User: The target is holo-[acyl-carrier-protein] synthase from Eubacteriales, and the site is a largely helical surface near its N-terminus. The binder is an antibody Fv.

Target sequence: MIAGIGMDMVEIHRVVKACERAAFLKKYFTEAERELIAVDLKRAADNFAVKEAVSKMFGTGFREISPIDIECLRDKLGKPYVNLYGKAAEYKRLLSIDEIYVTITNTRELSAAVAVGETKNEISYESRTDEGD

Starting Fv: VH: DVQLQESGPSLVKPSQTLSLTCSVTGDSSGDDKRSWIRKFPGNRLEYMGFVRDPTLLDYNPSLKSRISITRDTSKNQYYLDLNSVTTEDTATYYCANYDLDYWGQGTLVTVSA VL: DIVLTQSPATLSVTPGNSVSLSCRASQSVDNNLHWYQQKSHESPRLLIKYASTRFSGIPSRFSGSGSGTDFTLSINSVETEDFGMYFCQQSDLSPLTFGGGTKLEIK

Predicted starting complex, target first:
Amino acid sequence: MIAGIGMDMVEIHRVVKACERAAFLKKYFTEAERELIAVDLKRAADNFAVKEAVSKMFGTGFREISPIDIECLRDKLGKPYVNLYGKAAEYKRLLSIDEIYVTITNTRELSAAVAVGETKNEISYESRTDEGD
Amino acid sequence: DVQLQESGPSLVKPSQTLSLTCSVTGDSSGDDKRSWIRKFPGNRLEYMGFVRDPTLLDYNPSLKSRISITRDTSKNQYYLDLNSVTTEDTATYYCANYDLDYWGQGTLVTVSA
Amino acid sequence: DIVLTQSPATLSVTPGNSVSLSCRASQSVDNNLHWYQQKSHESPRLLIKYASTRFSGIPSRFSGSGSGTDFTLSINSVETEDFGMYFCQQSDLSPLTFGGGTKLEIK
Repeated sequence: MIAGIGMDMVEIHRVVKACERAAFLKKYFTEAERELIAVDLKRAADNFAVKEAVSKMFGTGFREISPIDIECLRDKLGKPYVNLYGKAAEYKRLLSIDEIYVTITNTRELSAAVAVGETKNEISYESRTDEGD
Repeated sequence: DVQLQESGPSLVKPSQTLSLTCSVTGDSSGDDKRSWIRKFPGNRLEYMGFVRDPTLLDYNPSLKSRISITRDTSKNQYYLDLNSVTTEDTATYYCANYDLDYWGQGTLVTVSA
Repeated sequence: DIVLTQSPATLSVTPGNSVSLSCRASQSVDNNLHWYQQKSHESPRLLIKYASTRFSGIPSRFSGSGSGTDFTLSINSVETEDFGMYFCQQSDLSPLTFGGGTKLEIK
């Protein structure tokens, strides 16, 4: 079932401008993310929109969660996915979120992202209860 | 062009909250990021942080537990709150844009009993 | 934090002579080093961005050089309006930090 949804939209030029400062890049993006950004600066805005969408999906914003703790990468098919660290990983566990799905879309001026958190009620087939029948 | 003006009390007592306002005039551009910097007696400069709307923040870790930088878009004003001040917070406080190429005139705040 | 050490702390110069101000970083900041001037009772004024790029409206007698850890601001033929404080500032790593300053004063 869906445990949370978040969406955000950012102006590409404003994120790219912020990234001209190396300190901003290093504080907000992991080394793997910075490799993506070095190839295409628009990916900074895309990834920042994902970080914002995920923080909204948690309901926290960036007061509790640092943007660097929400890493957005691309799989072999080019599909975006997130890895969580620090407080972001903590909130995923506390909210019982099993999977986070993200998607990105662009205009020439805007990057938009949606994040959906899924929770699954699973009963282990191999688990024993405290009391058997 | 853009003009920045700091305002607030010139004297604050220890343990109180220092509250300053940065008023921005002449700005219709997309540059909505404002930084705060302070200059201590003895010419030491410290970058305090910036804000651009609620989700893009960067605070100096040394101030993280005490600082809040916020904005009121309807008044085109940016606010600095520094909690639990001591005499070591006596400084001239500046607001500036993100690139740090436009600075206000600065306001001296003295923290003393 | 990245520490920026400026030397000398004070430089006395006769107008018309040339000077060089040093800024040394505790670790590499690549070219993410900037220079500011602050005269008495004024706010800081950006002179040089990214080690060597003069900001708009800055006279050509100001120039910057260096990369990594060692940076120099040069002022050719110092004018009386140039006296004041000079600061370097790095933007390579958060938090942003400033040097302790060099005071340029008249001999």

What does the site offer?

Advisor: It is rich in positive side chains, including R14, K17, R21, K26 and K27, alongside aromatic F24, Y28 and F48 and acidic E11 and E52. Target residues have no prefix, while H: and L: mark the binder's heavy and light chains, each numbered sequentially. All structures and binding outcomes here are computed, with no experiment behind them.

User: What does H:G30N + L:N32A do?

Advisor: The modelled interaction gets much weaker. Originally, H:G30 only grazes R14, and L:N32 grazes A22. The variant has no reliable pose, which such light contacts do not explain.

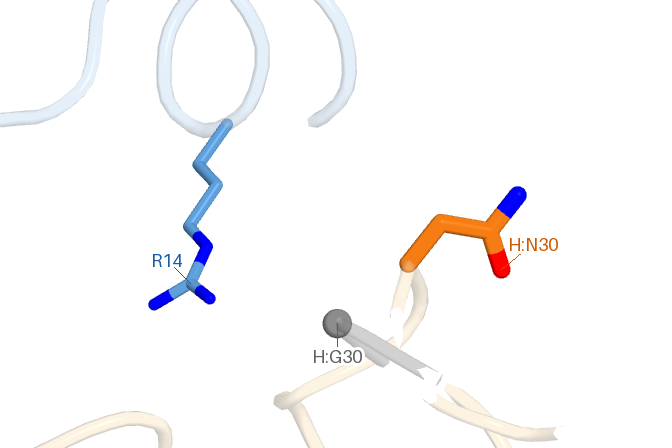
H:G30N near R14, with the old side chain gray, the new one orange and target residues blue. The close-ups each come from a single predicted structure, whose polar contacts are dashed; the text goes by what most predictions agree on, which may be fewer bonds.

User: And H:G30N + H:T55E?

Advisor: Computed binding goes up, making this the current lead. H:N30 has no lasting contact, and position 55 in CDR-H2 trades a hydrogen bond and packing with E52 for a like-charge approach, so the contacts leave the gain unexplained. Since H:G30N is tolerated here, L:N32A is the likelier problem in the previous variant.

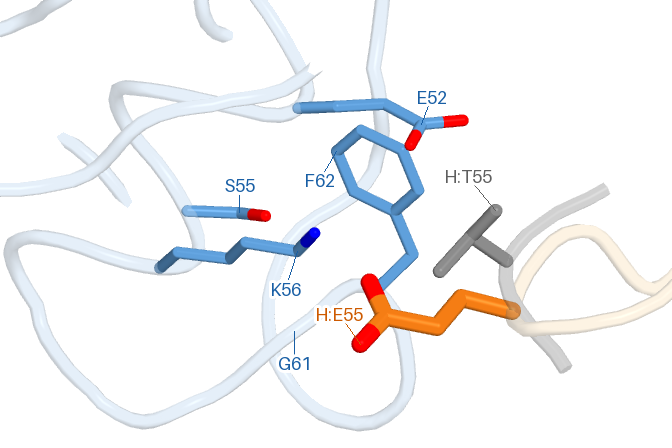
H:T55E with target E52, S55 and K56.

User: What about H:Y98D + L:S94N?

Advisor: This is predicted to be strongly deleterious, with no dependable pose. In CDR-H3, H:Y98 lies against A18 and R21 and makes hydrogen bonds involving backbone atoms with both. Aspartate probably cannot fill that space, although L:S94, which skims A23 and K27, also changes.

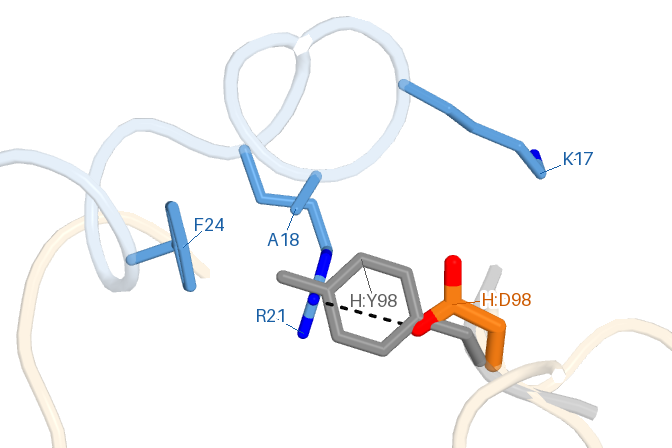
H:Y98D with K17, A18, R21 and F24.

User: How does H:Y98Q + L:L93I fare?

Advisor: It is expected to be a much weaker binder, again without a settled pose. Glutamine can hydrogen-bond but lacks tyrosine's broad ring. Isoleucine may also disturb the fit of L:L93 against K26.

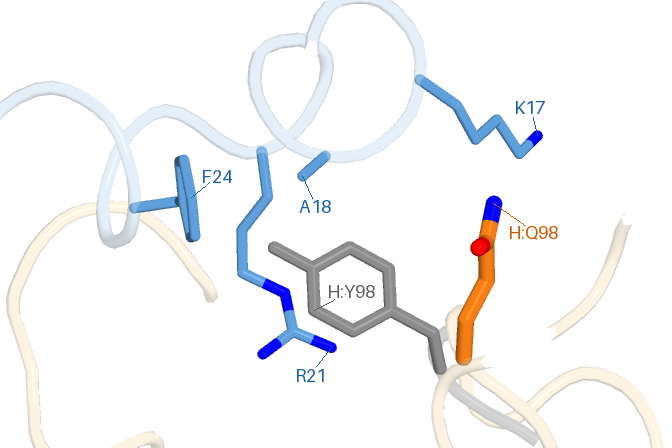
H:Y98Q superimposed on the lead's pose, with K17, A18, R21 and F24.

User: What happens with H:D58S + L:L93K?

Advisor: Computed binding drops sharply, and the Fv docks differently. Position 58 loses its salt bridge and packing with K27 and merely brushes V39, while L:K93 gives up leucine's contact with K26. Removing an acid and adding a base plausibly suits these lysines poorly.

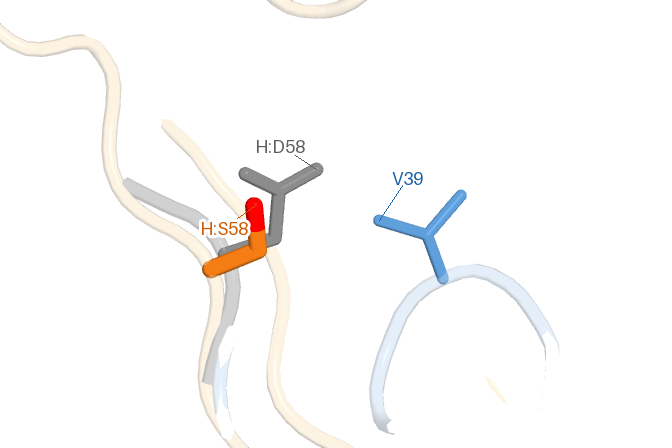
H:D58S in superimposed designs, with V39.

User: And H:Y98F + L:S91R?

Advisor: The modelled interaction gets far weaker, and no trustworthy pose emerges. Phenylalanine keeps the ring but lacks the hydroxyl that can bond to A18's backbone. Arginine adds bulk and charge where L:S91 pairs backbones with A23. Either could be responsible.

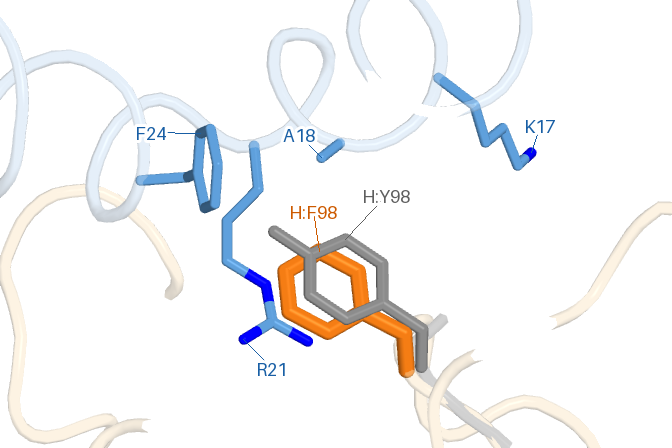
H:Y98F superimposed on the lead's pose, with K17, A18, R21 and F24.

User: What comes of H:R52Y + L:S94E?

Advisor: The pair is predicted to be beneficial and becomes the current lead. H:R52 only grazes F48, whereas tyrosine rests against R14, offering a neutral ring to that positive side chain. L:E94 presses against A23 and K27 and forms a salt bridge with K27.

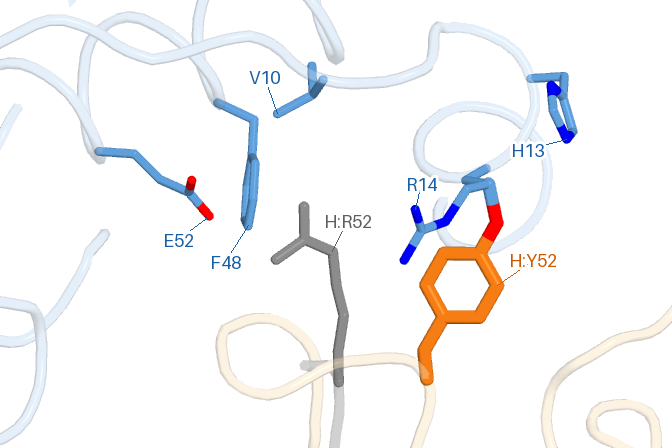
H:R52Y with V10, R14, F48 and E52.

User: What if L:E94S restores the serine?

Advisor: Computed binding goes up, and this becomes the current lead. The salt bridge disappears, leaving light contact with A23 and K27, while H:Y52 gains a backbone hydrogen bond with R14. H:K33 and H:D53 also approach like charges, R14 and E52 respectively. The reversion isolates H:R52Y as the useful substitution and shows that an extra salt bridge need not help.

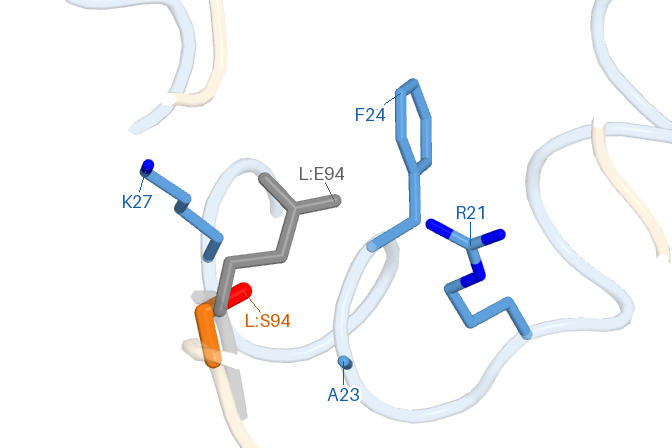
L:E94S with R21, A23, F24 and K27.

User: How about L:L93E + L:S94I?

Advisor: That variant is expected to be a weaker binder. In CDR-L3, glutamate skims A23 and K26 just as leucine does, without a salt bridge. Isoleucine sits more closely against A23 and K27, and H:K33 reaches A18. These contacts do not explain the loss, though position 94 may prefer a small residue.

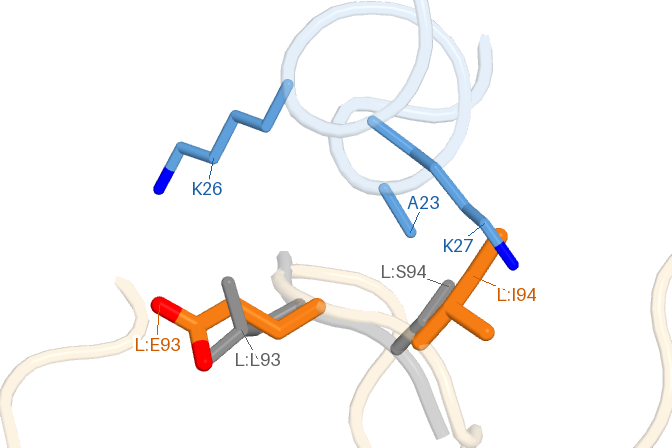
L:L93E + L:S94I with A23, K26 and K27.

User: What does H:K33L + H:P54E do?

Advisor: The modelled interaction gets stronger, giving a new current lead. In CDR-H1, a lysine close to positive R14 gives way to leucine nestled against A18, plausibly replacing repulsion with nonpolar contact. Position 54 has no persistent contact either way. H:Y52 trades its F24 contact and backbone bond with R14 for packing and a hydrogen bond with E11, and H:D53 leaves E52. Neither substitution can take sole credit.

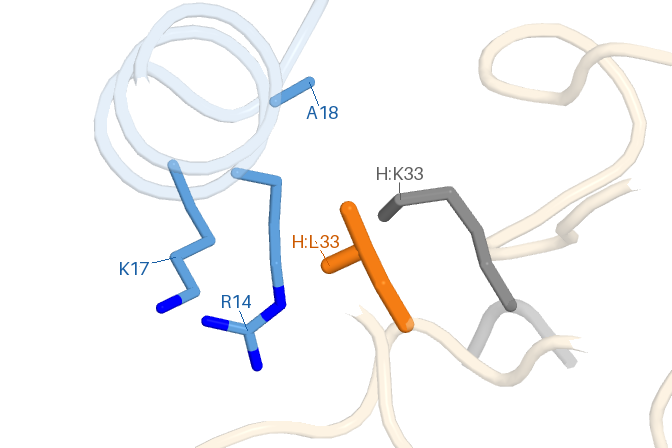
H:K33L with R14, K17 and A18.

User: And L:S94G + L:L96R?

Advisor: Computed binding goes down steeply. L:L96 rests against R21, so arginine there puts two positive charges together, while glycine loses serine's contact with K27. The pose shifts, breaking the H:D32 salt bridge with R14 and the hydrogen bonds from H:Y47 to R21 and H:Y52 to R14.

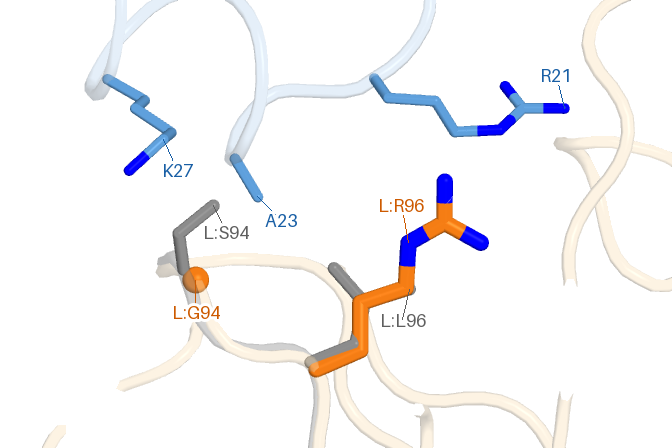
L:S94G + L:L96R with R21, A23 and K27.

User: What about H:Y52R + L:D92R?

Advisor: It is predicted to be highly deleterious. H:R52 forms a salt bridge with E11 but sits against R14, which tyrosine hydrogen-bonds. L:R92 keeps the backbone bond with A23 but turns a salt bridge with K26 into a like-charge pairing. Repulsion at both places is a reasonable explanation.

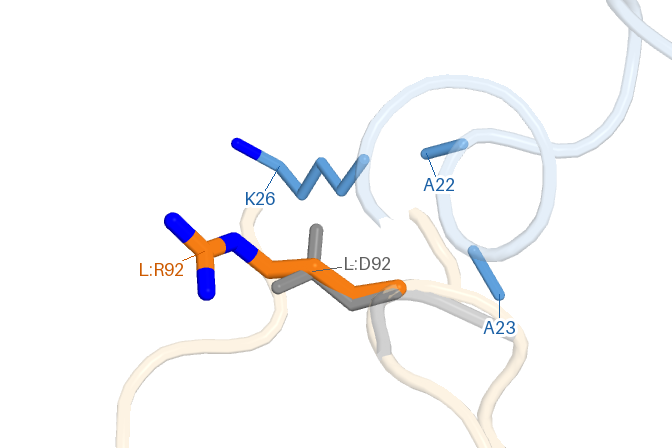
L:D92R with A22, A23 and K26.

User: How does H:Y52F + H:D58S compare?

Advisor: The pair is predicted to be neutral, so the current lead stays. Phenylalanine loses E11 but lies against R14, V15, A18 and F48, with a backbone bond to R14. Serine loses the K27 salt bridge yet keeps a hydrogen bond with Y28. H:E55 also loses a salt bridge with K56, along with its proximity to acidic D8 and E52, so gains and losses may cancel.

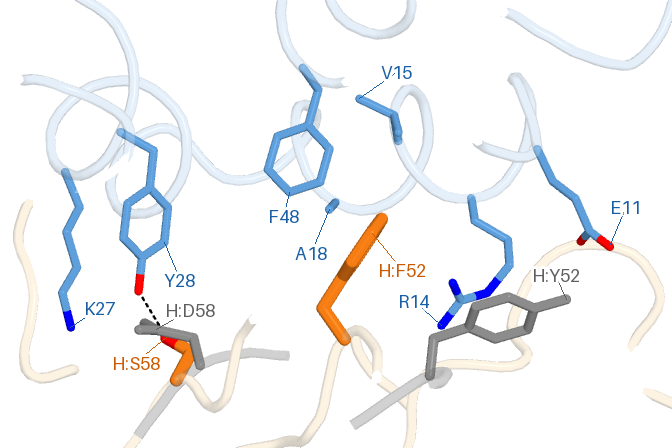
H:Y52F + H:D58S with E11, R14, K27, Y28 and F48.

User: And H:D31N + L:S91R?

Advisor: Computed binding is essentially unchanged, and the current lead holds. Position 31 goes from grazing K17 to a backbone hydrogen bond with R14. L:R91 approaches positive R21 but preserves the backbone bond with A23. That tolerance points toward H:Y98F in the earlier loss, although the background differs.

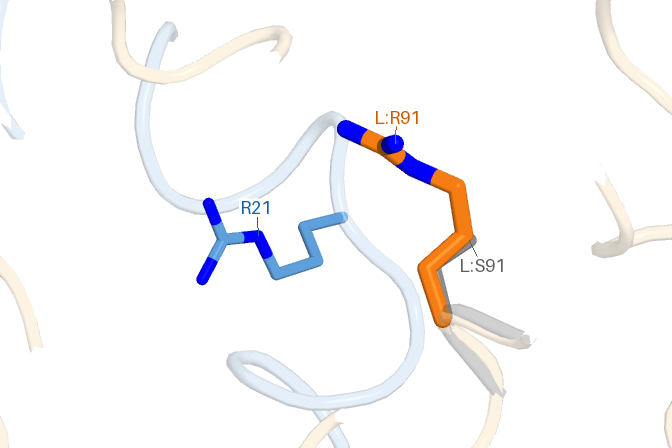
L:S91R with R21.

User: What happens with H:E55V + L:L93P?

Advisor: This is expected to be a far weaker binder. Valine contacts F48 and E52 and removes charge repulsion, but forfeits the K56 salt bridge. Proline itself only brushes A23, yet L:S91 and L:D92 both lose their backbone bonds to that residue, suggesting that it distorts CDR-L3.

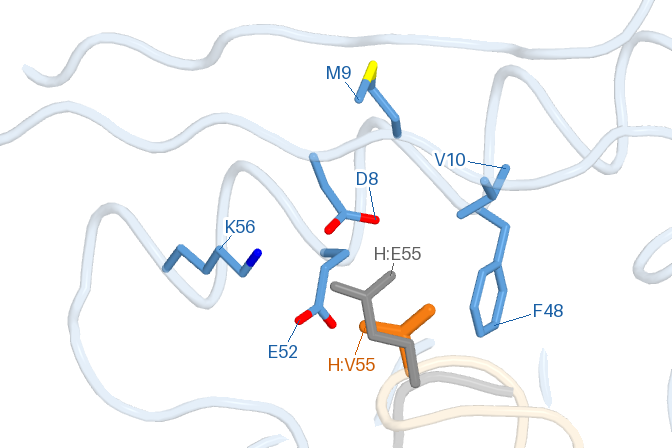
H:E55V with D8, F48, E52 and K56.

User: What about H:D32E + H:L33I?

Advisor: The modelled interaction stays about the same, leaving the current lead in place. Glutamate preserves the R14 salt bridge and adds packing there, while isoleucine loses A18 and only skims R14 and K17. Keeping an acid at 32 and a nonpolar residue at 33 may matter more than exact shape.

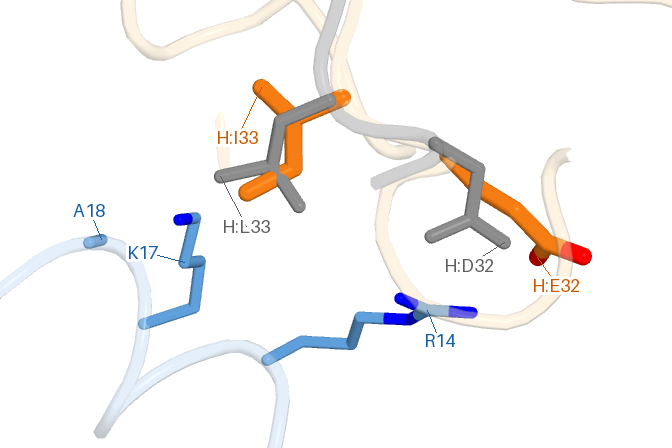
H:D32E + H:L33I with R14, K17 and A18.

User: Which design is best overall?

Advisor: The one carrying H:G30N + H:K33L + H:R52Y + H:P54E + H:T55E, with the original light chain. It is expected to be a much stronger binder than the start, and its interface is modelled with confidence.

Final Fv: VH: DVQLQESGPSLVKPSQTLSLTCSVTGDSSNDDLRSWIRKFPGNRLEYMGFVYDEELLDYNPSLKSRISITRDTSKNQYYLDLNSVTTEDTATYYCANYDLDYWGQGTLVTVSA VL: DIVLTQSPATLSVTPGNSVSLSCRASQSVDNNLHWYQQKSHESPRLLIKYASTRFSGIPSRFSGSGSGTDFTLSINSVETEDFGMYFCQQSDLSPLTFGGGTKLEIK

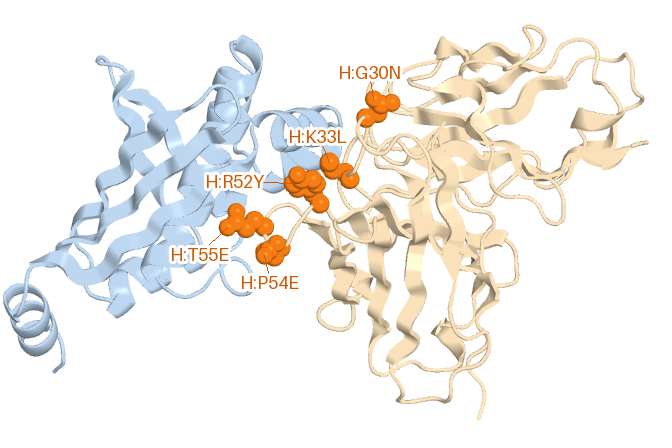
The final complex, with the target pale blue, the binder pale orange and side chains that differ from the start as orange spheres.

User: So what does this target want from a binder?

Advisor: The predictions favor tyrosine at H:98 against A18 and R21, an aromatic ring at H:52 beside R14, and a nonpolar residue at H:33. H:F50 and H:L56 cover the aromatic patch around F24, while H:Y47 and L:L96 meet R21. Acids at H:32, H:99 and L:92 pair with R14, K17 and K26. H:E55 and H:D58 pair with K56 and K27, though those bridges appear less essential.

CDR-L3 does best in the models with its backbone bonds to A23 intact, leucine at L:93 and serine at L:94. Avoid arginine at H:52 and, on the evidence of paired substitutions, positive charges at L:92, L:93 or L:96, proline at L:93, alanine at L:32 and replacements for H:Y98.